# Substitutions in a minibinder against dihydrofolate reductase

The target is dihydrofolate reductase from Arcanobacterium.

Target sequence: MSTPHITHSVCPNRPLLGLIFAQGHDGAIGVHGELPWYLPEDLALFQHVTTGSDILMGRKTWDSIPARNRPLANRRNIVVTSANADNFPGAHVVRSAQEAYFNATGKIAWCIGGAGLFDMLADQADLLLITDVDLDVPDADTFAPNWHRRDFCATQVSPEHGWHTSRTGLRFRVTLYVRRGITVPDVDLGL

Starting binder: MSEEDLTPAEKILSSPKPARSLELYQQMKAAEDDPEEFARLKEEHFEAVNDAFGGDFIYVFIYR

Predicted complex (target, then binder):
């Protein structure tokens, strides 16, 4: 028995579900629990886009935020875990990816990771906000979710042509993908 | 150029803590041929990134 697919088009009074992540070539997102790059522009974009929204995350992603900075400010932090909720002060703790989305509010809720939660939610996503980093990561052990490009349209691209060059010298570009049949207001990328 | 001409990302990155983290990154890269200095600056840069961005997702993708 499969879990019901729940999207904005099926349940219109719920937020759009977005996934937000950065990836190198071949979908690489991590090496031994670390980001394989330093891309301050992507960190600034993440803050700008997610502030004011509910954010969905797994336990390990919550644990990766320094304790003095948890929960992430100006965003309701929803954490998926089987652990005791008392271990997550300031978070709204839920027990499944589906429960996380059912509890989300506002116009867009952003799944911020990790890889396991991305995999659980990819088929339900209405939006994908993806930063492509022009970098080979040969030692990558963590990858972006499999998502089906045919189901989405690229509706916003930054820069319009070519690549941004980071202050660190890395090239990157940002694309908002929207699932076909979903109407979305423009997302201010802040770039 | 005034702050009113900056994009939201530019405003964030020009704040003191993000600007310091970038300065340390540049020093670290300039020291790549000096293993002892590189290692020291890498640690300082890592701490500066955590201070500037640690609450905002530096480790979002670290674990499965």
């Amino acid at each position: 028995m499969s879990t019901p697919h729940i999207t904005h088009s099926v349940c219109p009074n719920r937020p759009l579900l977005g996934l937000i992540f950065a990836q190198g070539h071949d979908g690489a997102i991590g090496v031994h629990g670390e980001l394989p790059w330093y891309l301050p522009e992507d960190l600034a974009l993440f803050q700008h886009v997610t502030t004011g929204s509910d954010i969905l995350m797994g336990r390990k992603t919550w644990d990766s935020i320094p304790a003095r900075n948890r929960p992430l400010a100006n965003r309701r932090n929803i954490v998926v875990t089987s652990a005791n909720a008392d271990n997550f002060p300031g978070a709204h703790v839920v027990r499944s990816a589906q429960e996380a989305y059912f509890n989300a509010t506002g116009k867009i809720a952003w799944c911020i990771g990790g890889a396991g939660l991305f995999d659980m939610l990819a088929d339900q996503a209405d939006l994908l906000l993806i930063t492509d980093v022009d970098l080979d990561v040969p030692d990558a052990d963590t990858f972006a979710p499999n998502w089906h490009r045919r189901d989405f349209c690229a509706t916003q691209v930054s820069p319009e042509h070519g690549w941004h060059t980071s202050r660190t010298g890395l090239r990157f570009r940002v694309t908002l993908y929207v699932r076909r049949g979903i109407t979305v207001p423009d997302v201010d990328l802040g770039l | 150029m005034s702050e009113e001409d900056l994009t939201p990302a530019e405003k964030i990155l020009s704040s003191p803590k993000p600007a310091r983290s970038l300065e340390l990154y540049q020093q670290m890269k300039a020291a790549e041929d000096d293993p002892e200095e590189f290692a020291r600056l890498k640690e300082e840069h890592f701490e500066a990134v955590n201070d500037a961005f640690g609450g905002d997702f530096i480790y979002v993708f670290i674990y499965r």

Every structure, gain, loss and neutral result here is computed rather than measured.

## Design 1: R64→T

Q: What happens when the binder's last residue, a loop arginine, becomes threonine?

A: Predicted affinity is about the same, so the starting design stays. Arginine rests against target T142, while the shorter threonine only grazes target K60, A115 and T142. That packing seems dispensable.

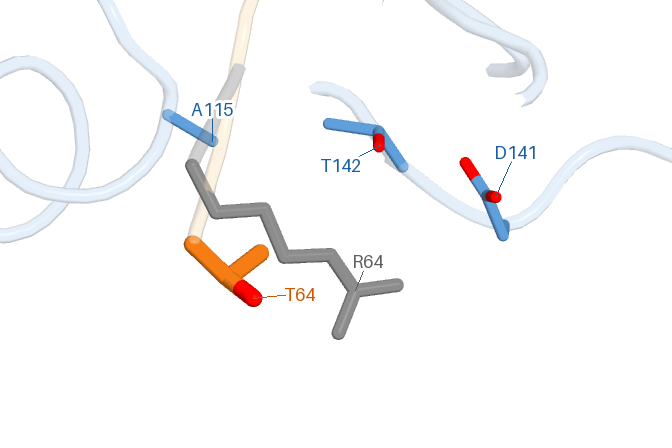
R64→T near target A115, D141 and T142, with the old side chain gray, the new one orange and target residues blue. Dashes in these pictures mark polar contacts in a single prediction; the text goes by what most predictions agree on, which may be fewer bonds.

## Design 2: V60→L

Q: Does a larger hydrophobic side chain at binder loop position 60 matter?

A: Modelled binding hardly changes, and valine is retained. Valine skims target F46, T61 and I112. Leucine settles against target S64, but binder F57 loses target Q47, perhaps an even trade.

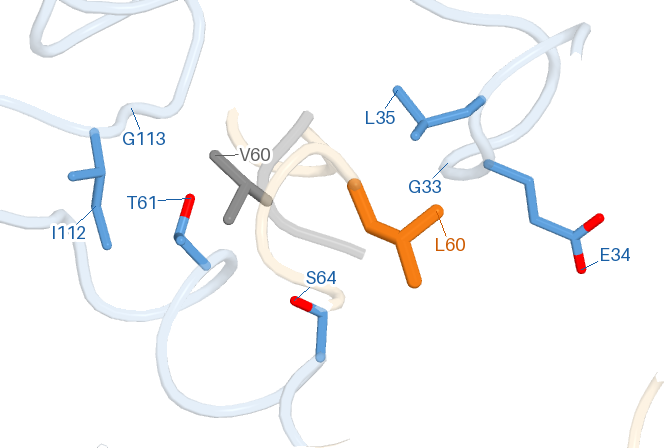
V60→L among target L35, T61, S64 and I112.

## Design 3: L13→E/F57→I

Q: How does the binder fare with glutamate in helix 1 and isoleucine in its tail loop?

A: This is a predicted loss, and the pair is dropped. Binder L13 originally contacts target P40, E41, A44 and R167, while F57 covers target L43, F46 and Q47. The variant cannot be placed reliably. An acid near target E41 may be repelled, but neither substitution is tested alone.

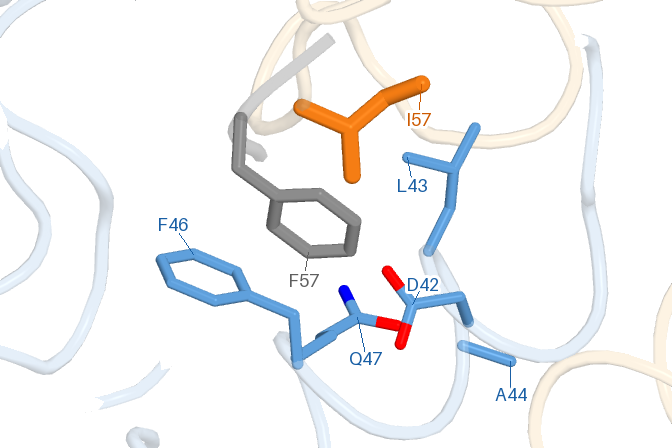
F57→I laid onto the earlier pose, near target L43, F46 and Q47.

## Design 4: H45→E/N50→D

Q: What do two acidic side chains do in binder helix 3?

A: They are predicted to diminish binding and are discarded. Beforehand, binder H45 lies against target Y38, and N50 brushes target R68 and N69. No dependable pose emerges afterward, though a charge may suit the tyrosine ring poorly.

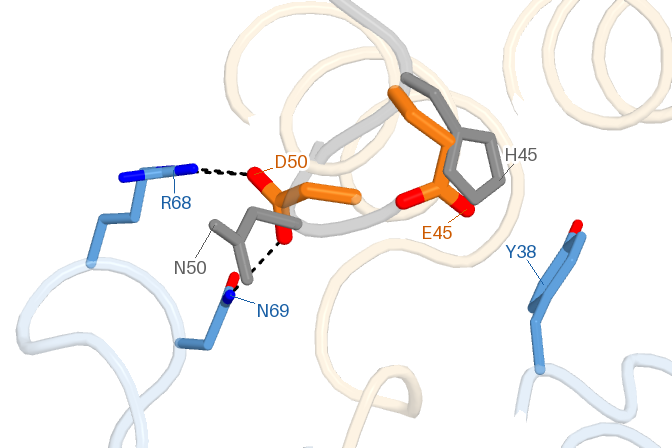
H45→E/N50→D with target Y38, R68 and N69.

## Design 5: P8→L/L13→V

Q: What follows from reshaping two nonpolar residues in binder helix 1?

A: The design is less likely to bind, by the model, so neither is kept. Binder P8 normally meets target H48 and G190, and L13 reaches the patch around target P40. Valine might fall short, or leucine fit badly at position 8, but the new pose is too uncertain to tell.

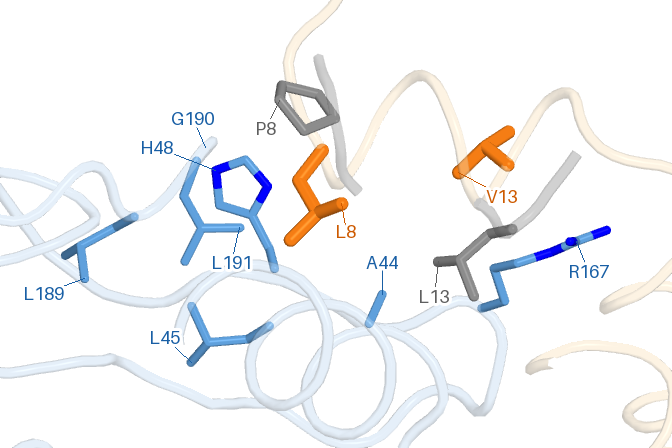
P8→L/L13→V near target A44, H48, R167 and G190.

## Design 6: A9→P/I58→Y

Q: What about proline in binder helix 1, with tyrosine in the tail?

A: Predicted affinity is lower, and the starting design remains. Binder A9 makes a backbone hydrogen bond with target G190, while I58 lightly touches target L43. The variant has no trustworthy pose. Proline lacks a backbone NH and could break that bond, although the tyrosine may also contribute.

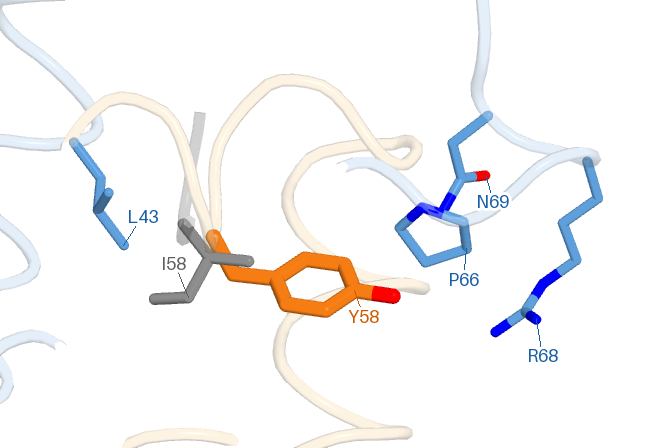
I58→Y with target L43, P66, R68 and N69.

## Design 7: F61→Y

Q: Does adding a hydroxyl to this ring in the binder's tail make a difference?

A: The prediction is essentially unchanged, so phenylalanine stays. Its faint contact with target L35 becomes fuller packing on target E34 and L35, without evident benefit.

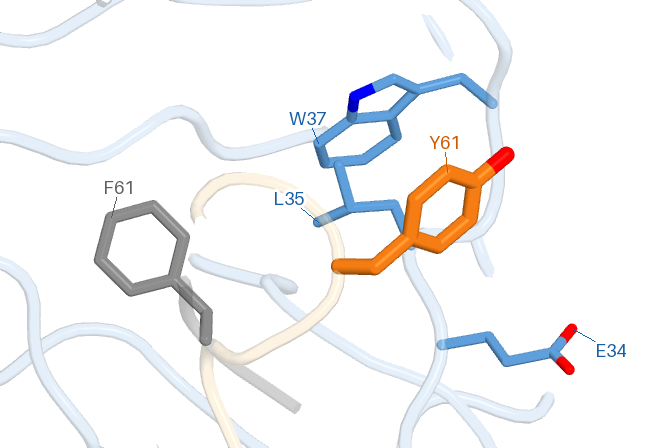
F61→Y near target E34, L35 and W37, with the old binder laid onto the new pose.

## Design 8: D56→N

Q: What happens when an acid in the binder's tail becomes a neutral amide?

A: It is a predicted gain, making this the best design so far. Aspartate leans on target Q47, whereas asparagine gives a backbone hydrogen bond to target R75. That bond may help anchor the loop.

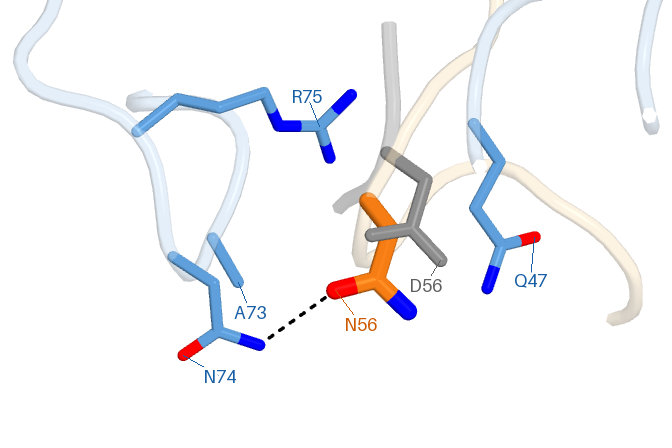
D56→N near target Q47 and R75, with the old binder laid onto the new pose.

## Design 9: F46→K

Q: With N56 in place, how does lysine compare with phenylalanine in binder helix 3?

A: Lysine is predicted to boost binding and is carried forward. Phenylalanine sits against target P66, while lysine finds no lasting partner. The binder shifts, and its K42 loses a salt bridge with target E34. These contacts do not explain the gain.

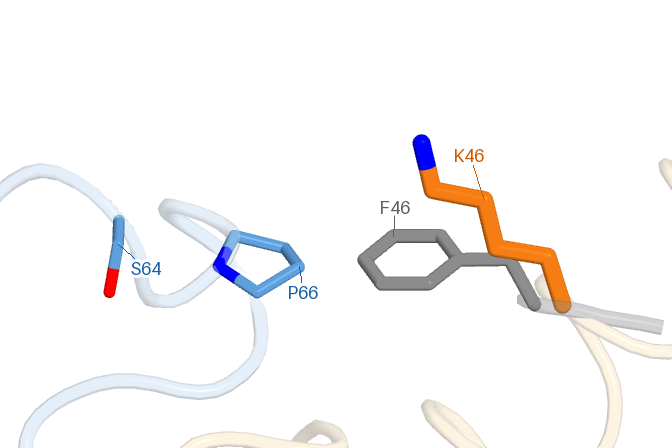
F46→K beside target S64 and P66.

## Design 10: L13→Y

Q: What does an aromatic ring do at position 13 of binder helix 1?

A: It brings a large predicted loss, so leucine stays. Tyrosine keeps target P40, E41 and R167 and adds a hydrogen bond to E41, but loses A44. The pose moves, bringing binder I12 and F53 onto target P40 and giving binder L22 a backbone hydrogen bond to target Y38. Despite these additions, the ring may be too bulky for leucine's site.

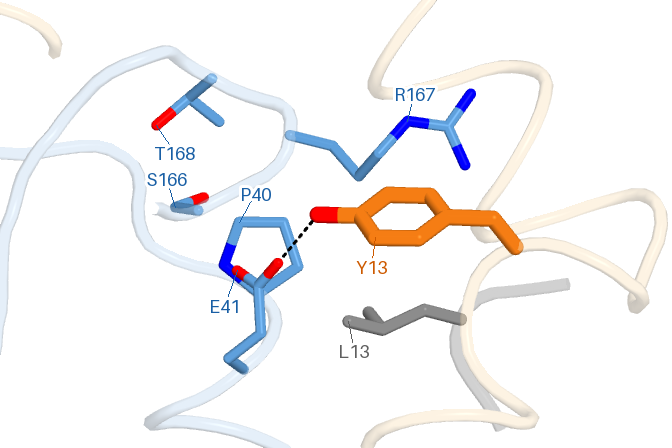
L13→Y near target P40, E41 and R167, with the old binder laid onto the new pose.

## Design 11: I12→F

Q: And a ring at neighbouring binder position 12?

A: Predicted binding is level with the best design so far, which stands. Isoleucine contacts target A44 and H48, but phenylalanine only skims A44. As the binder shifts, its F53 gains target P40 and its F57 gains target L43 and Q47, possibly compensating.

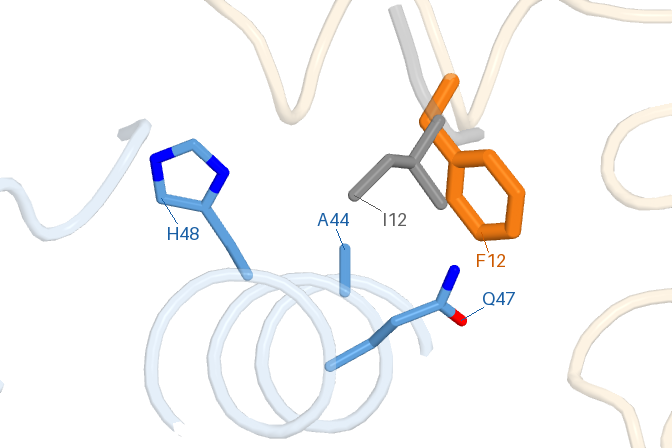
I12→F beside target A44, Q47 and H48.

## Design 12: S21→Y/Y25→A

Q: What if binder helix 2 gains one tyrosine and gives up another?

A: Predicted affinity is far lower, and both substitutions are rejected. Binder S21 normally hydrogen-bonds to target Y38, while Y25 presses against target Y38 and T168. No reliable pose is found for the variant. Disturbing both partners of Y38 is a plausible cause, though their shares are unknown.

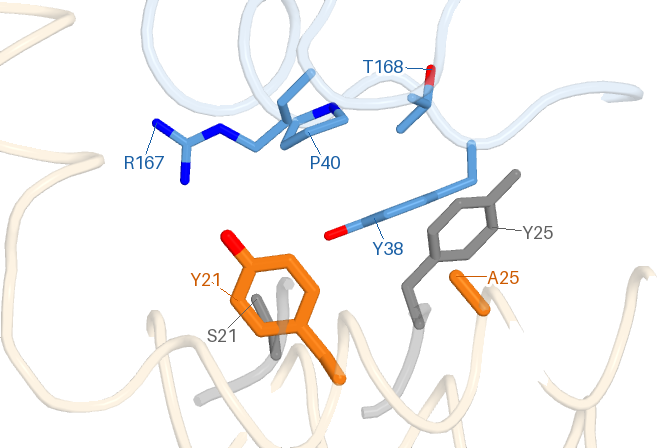
S21→Y/Y25→A around target Y38, P40, R167 and T168.

## Design 13: F57→Y/I58→P

Q: How does the binder's tail respond to adjacent tyrosine and proline?

A: The computed effect is neutral, and the pair is not adopted. In the best design so far, binder F57 contacts target L72 and I58 contacts target F46. Afterward, tyrosine takes target L43 and F46 and proline takes target L72, so much the same hydrophobic surface appears covered.

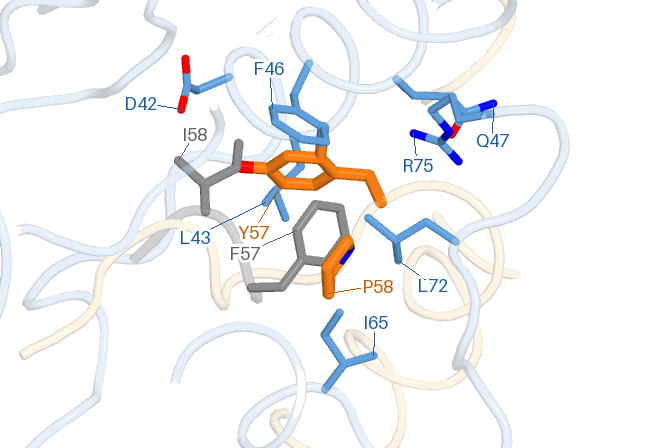
F57→Y/I58→P near target L43, F46 and L72, with the old binder laid onto the new pose.

## Design 14: P18→F/H45→F

Q: What comes of placing phenylalanine in both helix 2 and helix 3 of the binder?

A: The design is more likely to bind, by the model, and both are kept. Proline has no stable contact, whereas F18 reaches target P40 and R167. F45, like histidine, lies on target Y38. In the shifted pose, binder A9 meets target L191, binder K42 regains its salt bridge with target E34, and binder L13 loses target A44 but gains a backbone hydrogen bond to target R167. Extra nonpolar burial may explain the gain, but neither substitution can be credited alone.

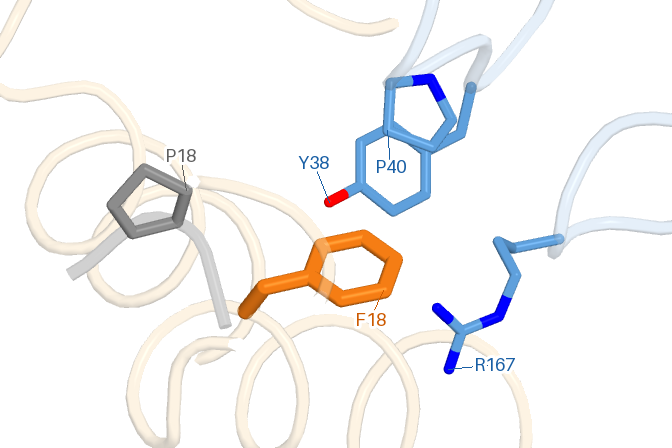
P18→F with target Y38, P40 and R167.

## Design 15: N56→H

Q: How does histidine compare with asparagine at binder loop position 56?

A: Predicted affinity is similar, so asparagine remains. Its contact with target Q47 and hydrogen bond to target R75 give way to packing on target F46, which may offset their loss.

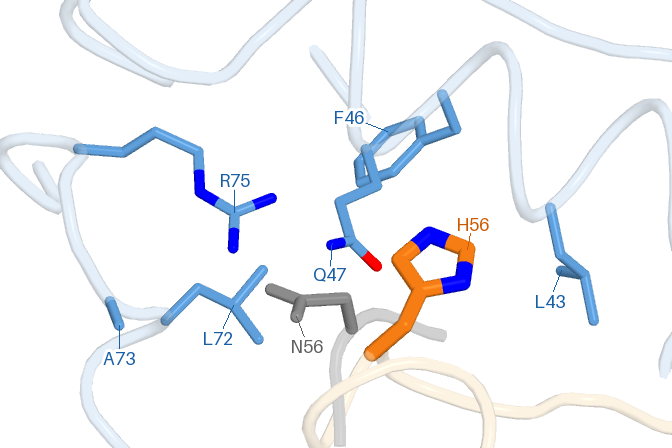
N56→H among target F46, Q47, L72 and R75.

## What the predictions favor

The best design overall carries P18→F/H45→F/F46→K/D56→N, and its predicted affinity is far higher than the starting binder's.

Final binder: MSEEDLTPAEKILSSPKFARSLELYQQMKAAEDDPEEFARLKEEFKEAVNDAFGGNFIYVFIYR

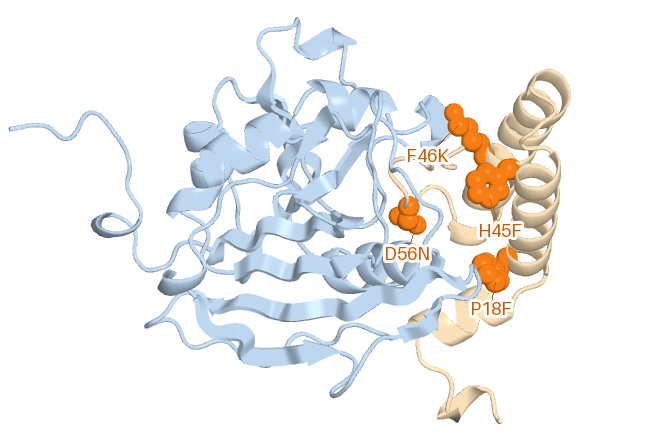
The final complex, with the target pale blue, the binder pale orange and the substituted side chains as orange spheres.

The predictions favor a largely nonpolar grip around target Y38 and P40. Binder Y25, F45 and V49 surround Y38, with small, polar S21 supplying a hydrogen bond, while binder L13, F18 and F53 cover P40. Binder T7, P8 and A9 hold the target's end at G190 and L191, partly through backbone hydrogen bonds.

Polar contacts complete the final model: binder K42 and K46 both pair with target E34, binder E47 with target R68, and binder N50 with target N69. At binder position 56, asparagine or histidine is preferred to aspartate. The tail also tolerates several substitutions at positions 57, 58, 60, 61 and 64, without predicted gain.

The clearest things to avoid in the binder are tyrosine in place of L13 and the joint replacement of S21 and Y25. Acids at positions 13, 45 and 50 and proline at 9 are also suspect, though each appears only in a paired substitution.